The target was the histone acetyltransferase Rv0428c-like SH3 domain-containing protein from Actinomycetes, with the sequence: MGNAGWATWPVGSRVVVRYRIPGGVTDALGVVLRVDASGVEIATKRGPVAVPGELITHAKLVPPAPVRRPRHPDPTEPGGPA

The starting antibody Fv, numbered sequentially along each chain, was: VH: QVQLQESGPGLVKPSETLSLTCTVSGFSISKYMWHWVRQAPGKGLEWLGVIYGYGPTLYNTPFTSRLTISVDTSKNQFSLKLSSVTAADTAVYYCARSEFGALDHWGQGTLVTVSS VL: EIVLTQSPDFQSVTPKEKVTITCRASQSVYKTLHWYQQKPDQSPKLLIKHASTLESGIPSRFSGSGSGTDFTLTINSLEAEDAATYYCQQYLGNLLTFGQGTKLEIK

All structures and binding outcomes were computational predictions, and none was measured.

The first candidate changed F to N at heavy 100, G to M at heavy 101, K to R at light 31 and T to V at light 32, and came out behind the starting baseline in the prediction. Heavy F100, in CDR-H3, had lain across the target strands from R34 to E41. Losing that cover may have mattered, but the complex was too uncertain to single out a cause.

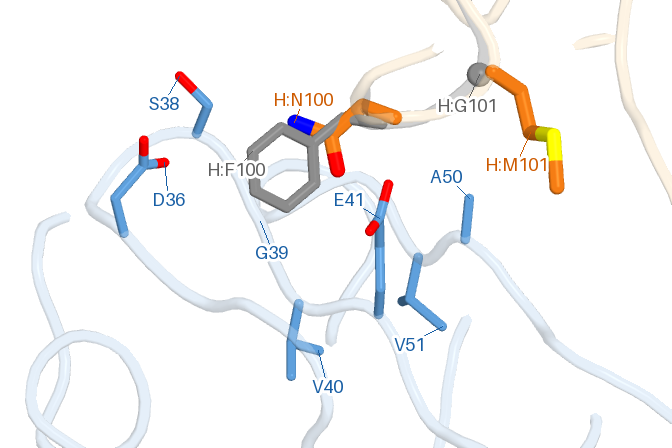
Heavy F100 to N and G101 to M are overlaid on the baseline pose, with old side chains gray, new ones orange and target residues, including E41 and A50, blue. Here and below, any dashes link polar atoms that lie close in one sampled model; some don't hold up in repeat predictions, and the text doesn't count them.

Changing Y to M at heavy 52 and F to Q at heavy 100 was predicted to be tolerated, though the pair was not adopted. In CDR-H2, methionine extended the contact beyond target L33 to E41, I42, A43 and P48. Glutamine covered less surface than phenylalanine, but kept the backbone hydrogen bond to target E41 and bonded to the backbone of G39 and V40. These gains may have offset the lost ring.

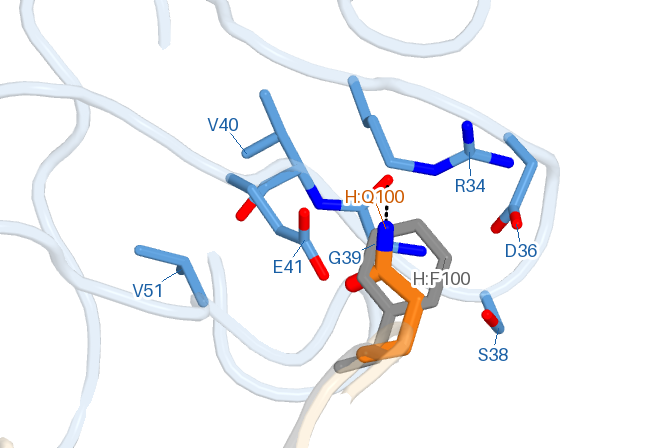
Heavy F100 to Q is shown beside target G39, V40 and E41.

With L to F at heavy 58, S to I at heavy 98, G to H at heavy 101 and Y to A at light 30, computed binding went down. Alanine removed a tyrosine that had rested against target R20, I21 and L55, while the heavy changes enlarged residues that had only grazed the target. Crowding was possible, but no reliable pose emerged to show it.

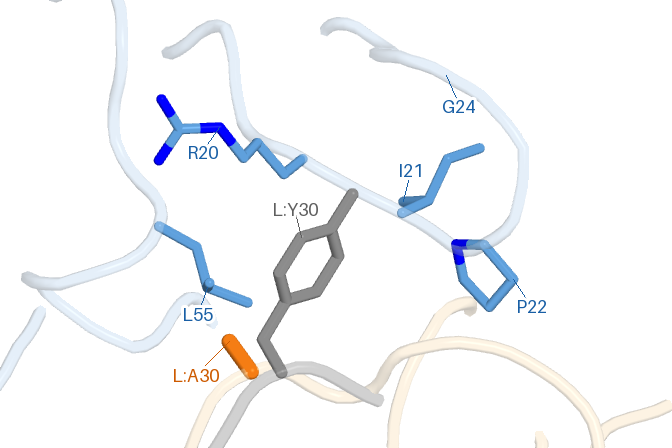
Light Y30 to A is overlaid on the baseline pose near target R20, I21 and L55.

The combination of M to N at heavy 33 and P to N at heavy 56 was predicted to be damaging. The CDR-H1 methionine had contacted target E41 and P48, and the proline target A43, G47 and P48. Polar amides probably suited this largely nonpolar patch less well, although their placement was uncertain.

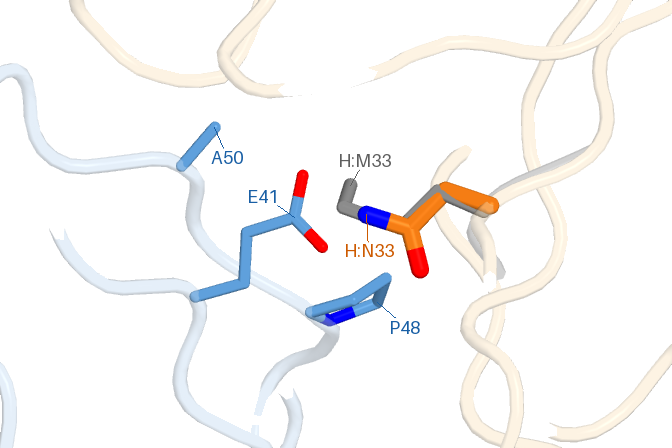
Heavy M33 to N is overlaid on the baseline pose beside target E41, P48 and A50.

A single change, M to T at heavy 33, came out behind in the prediction. Again there was no dependable pose, but here the loss belonged to one position. It suggested that a short, polar side chain could not replace methionine's flexible reach toward target E41 and P48.

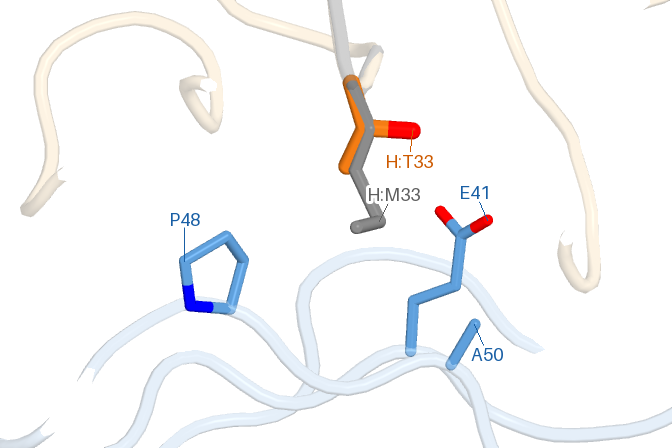
Heavy M33 to T is placed on the baseline pose near target E41, P48 and A50.

The next candidate changed the heavy chain from Y to I at position 52, T to N at 57, L to S at 58 and E to Q at 99. Computed binding went up, and it replaced the starting design as the baseline. Isoleucine kept target L33 and added A43 and P48, a plausible fit of aliphatic side chain to nonpolar surface. Heavy Q99 exchanged a salt bridge to target R34 for a hydrogen bond, while heavy 57 and 58 stayed peripheral. No one change could be credited.

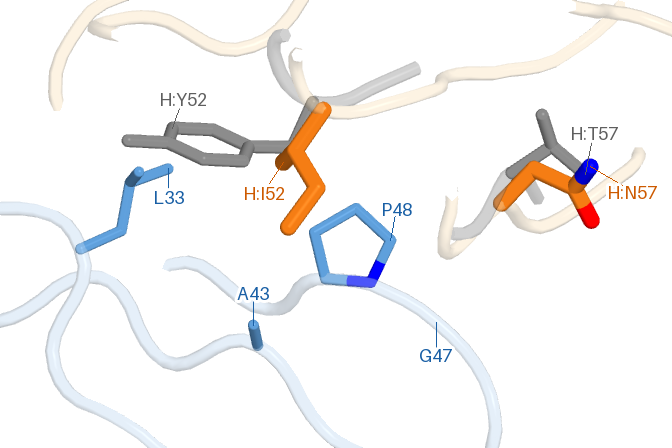
Heavy Y52 to I and T57 to N are shown with target L33, A43, G47 and P48.

Changing the heavy chain from M to N at position 33, Y to G at 54, N to T at 57 and F to L at 100 was predicted to be severely damaging. Side chains that had met target P48, A43 and the strands around G39 all shrank at once. Their combined loss was a likely cause, though the new contacts could not be modelled reliably.

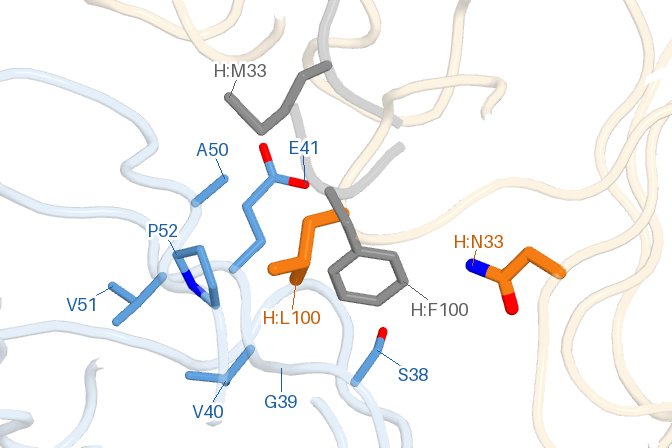
Heavy F100 to L and M33 to N appear with target G39, V40, E41 and A50.

On its own, P to I at heavy 56 came out ahead in the prediction and was carried forward. In the baseline, proline had only skimmed target T44, G47 and P48, whereas isoleucine settled against T44 and G47. The larger, branched side chain probably closed a gap beside the target glycine, which has no side chain to fill it.

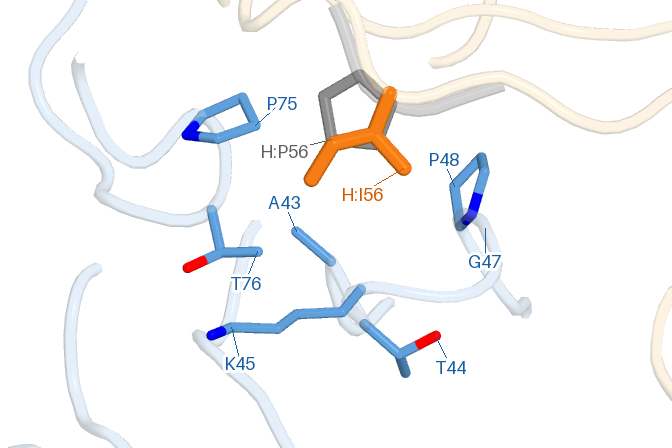
Heavy P56 to I is shown against target T44, G47 and P48.

Changing Y to S at heavy 54 together with Y to G at light 30 was predicted to be advantageous, and both entered the baseline. The heavy tyrosine's contact with target L33 disappeared, as did the light tyrosine's packing against target R20 and L55, and light L92 lost target P22. These losses did not explain the gain, but the two rings were evidently dispensable in the model.

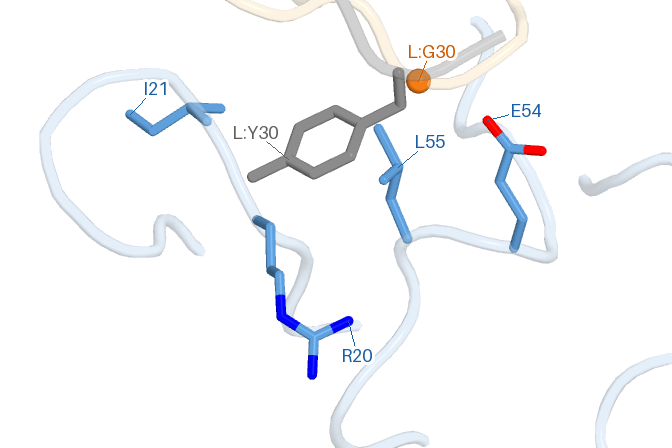
Light Y30 to G is shown near target R20, I21, E54 and L55.

When I to Y at heavy 52, I to P at heavy 56 and S to L at heavy 58 were combined with N to G at light 94, computed binding went down sharply. Tyrosine lost isoleucine's contact with target A43, although proline still met target G47 and P48, and light 94 made no lasting contact in either form. The contact differences were modest for so large a fall, but the result agreed with the earlier gains involving CDR-H2.

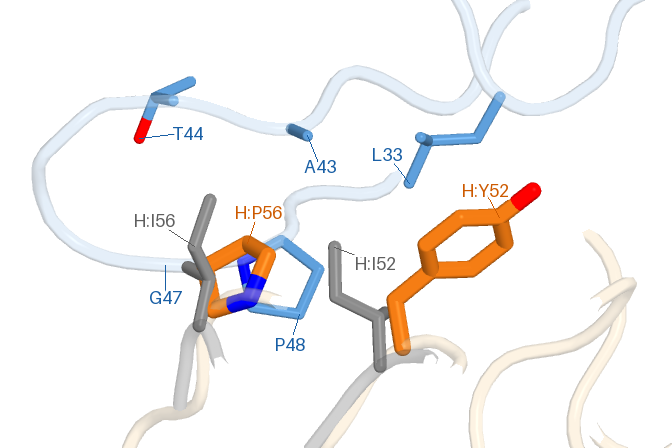
Heavy I56 to P and I52 to Y appear beside target L33, A43, G47 and P48.

The candidate with Y to D at heavy 32 and F to W at heavy 100 came out far behind in the prediction. Aspartate replaced packing against target R34 with a salt bridge, and tryptophan retained phenylalanine's partners. Heavy I52 lost target A43 and heavy Q99 its bond to target R34, while CDR-L3 gained hydrogen bonds to the target backbone. Either change may have shifted the fit at a cost that the new polar contacts did not repay.

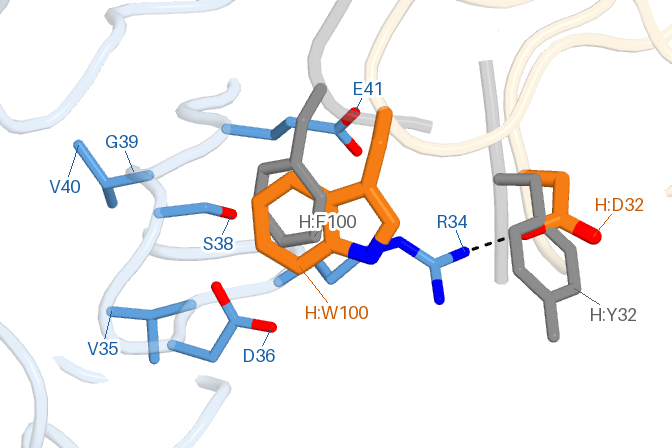
Heavy F100 to W and Y32 to D are shown with target R34, D36 and E41.

Changes of Q to R at heavy 99, F to I at heavy 100, G to M at light 30 and L to Y at light 92 were together predicted to be damaging. Arginine paired with target D36 but brought its positive charge close to target R34. Isoleucine no longer reached target R34, V35 or D36, and light Y92 traded target Y19 and P52 for I21 and P22. Repulsion and altered packing could both have contributed.

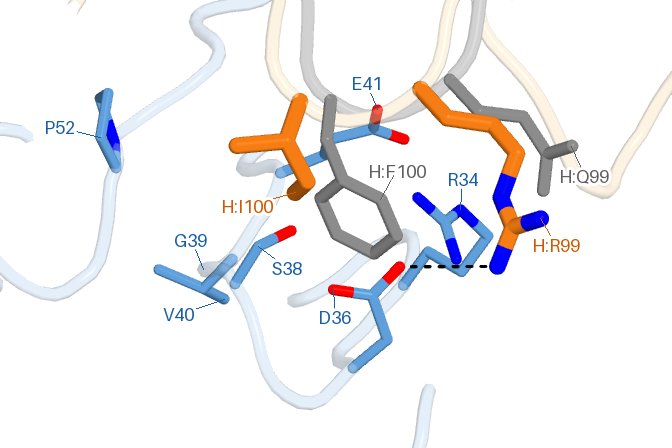
Heavy F100 to I and Q99 to R appear near target R34, D36, E41 and P52.

With S to T at heavy 58 and T to Y at light 32, computed binding went down. Heavy 58 remained at the margin, while the CDR-L1 tyrosine kept target P52 and added a hydrogen bond to the backbone of target S38. The contacts offered no clear reason for the decline.

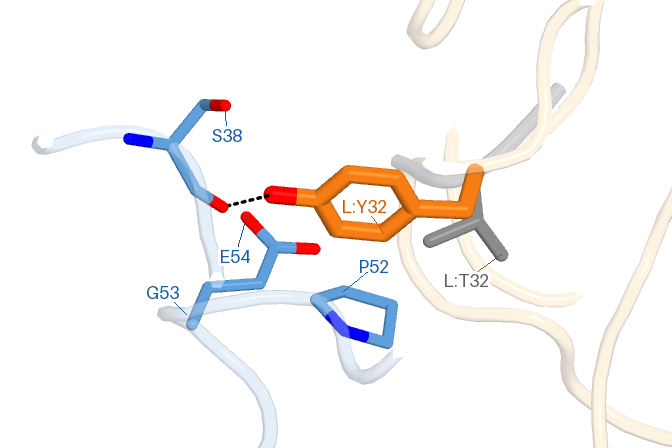
Light T32 to Y is shown beside target S38 and P52.

Changing only L to M at light 92, in CDR-L3, came out behind in the prediction. Leucine had nestled among target Y19, P52 and L55, whereas methionine gave up Y19 and reached I21 and P22. Despite new backbone hydrogen bonds elsewhere, the compact, branched leucine appeared to fit this hydrophobic patch better.

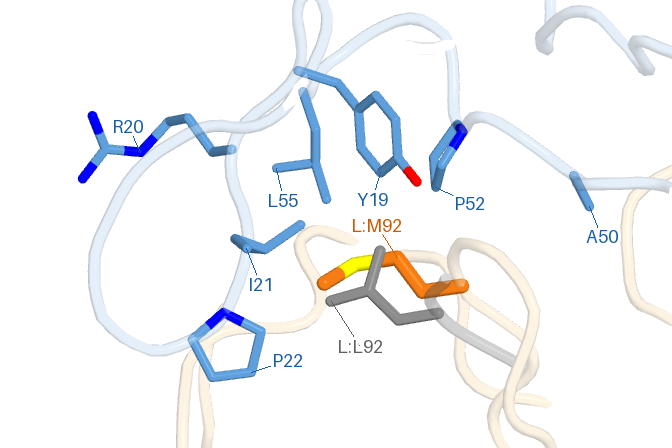
Light L92 to M is shown among target Y19, I21, P22, P52 and L55.

The pairing of S to M at heavy 58 and V to L at light 29 was predicted to be tolerated, and the baseline was retained. Both positions only brushed the target before and after, the first around G47 and P48 and the second at E54 and L55, which may explain the indifference. Light L92 regained target P22 without evident benefit.

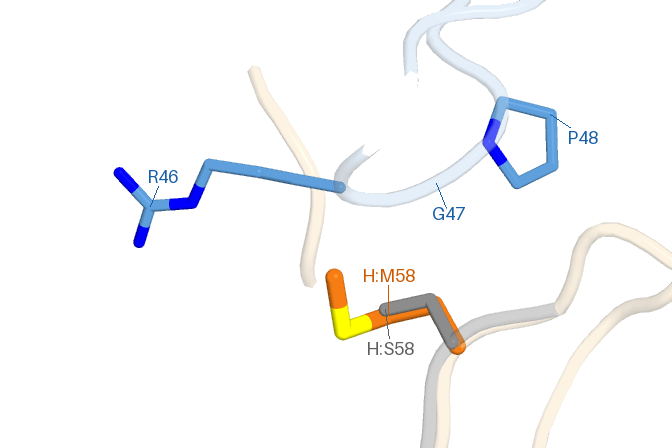
Heavy S58 to M appears near target R46, G47 and P48.

The best design overall carried heavy I52, S54, I56, N57, S58 and Q99 with light G30, and came out far ahead of the start in the prediction. Its sequence was: VH: QVQLQESGPGLVKPSETLSLTCTVSGFSISKYMWHWVRQAPGKGLEWLGVIIGSGINSYNTPFTSRLTISVDTSKNQFSLKLSSVTAADTAVYYCARSQFGALDHWGQGTLVTVSS VL: EIVLTQSPDFQSVTPKEKVTITCRASQSVGKTLHWYQQKPDQSPKLLIKHASTLESGIPSRFSGSGSGTDFTLTINSLEAEDAATYYCQQYLGNLLTFGQGTKLEIK

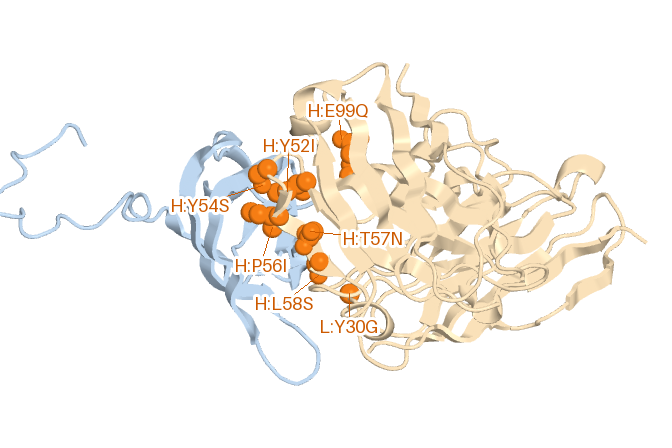
The final complex is shown with the target pale blue, the binder pale orange and side chains differing from the start as orange spheres.

The predictions favored closely fitting nonpolar side chains on the target surface around L33, A43, G47 and P48: methionine at heavy 33 and isoleucine at heavy 56, each supported by a single change, and isoleucine at heavy 52, tested only in combination. Heavy F100 covered the strands from target R34 to E41, and its only tolerated replacement was glutamine alongside heavy M52. Target R34 was best accompanied by neutral heavy Y32 and Q99. On the light chain, leucine was favored at 92, against target Y19, P52 and L55, with light K31, T32 and Y91 meeting target E54, P52 and A50, respectively.

The predictions argued against short polar residues at heavy 33 and methionine at light 92. Less directly, since these were changed in groups, they disfavored charges facing target R34 and tyrosines at heavy 54 and light 30 and 32. An added salt bridge or hydrogen bond was no assurance of better computed binding.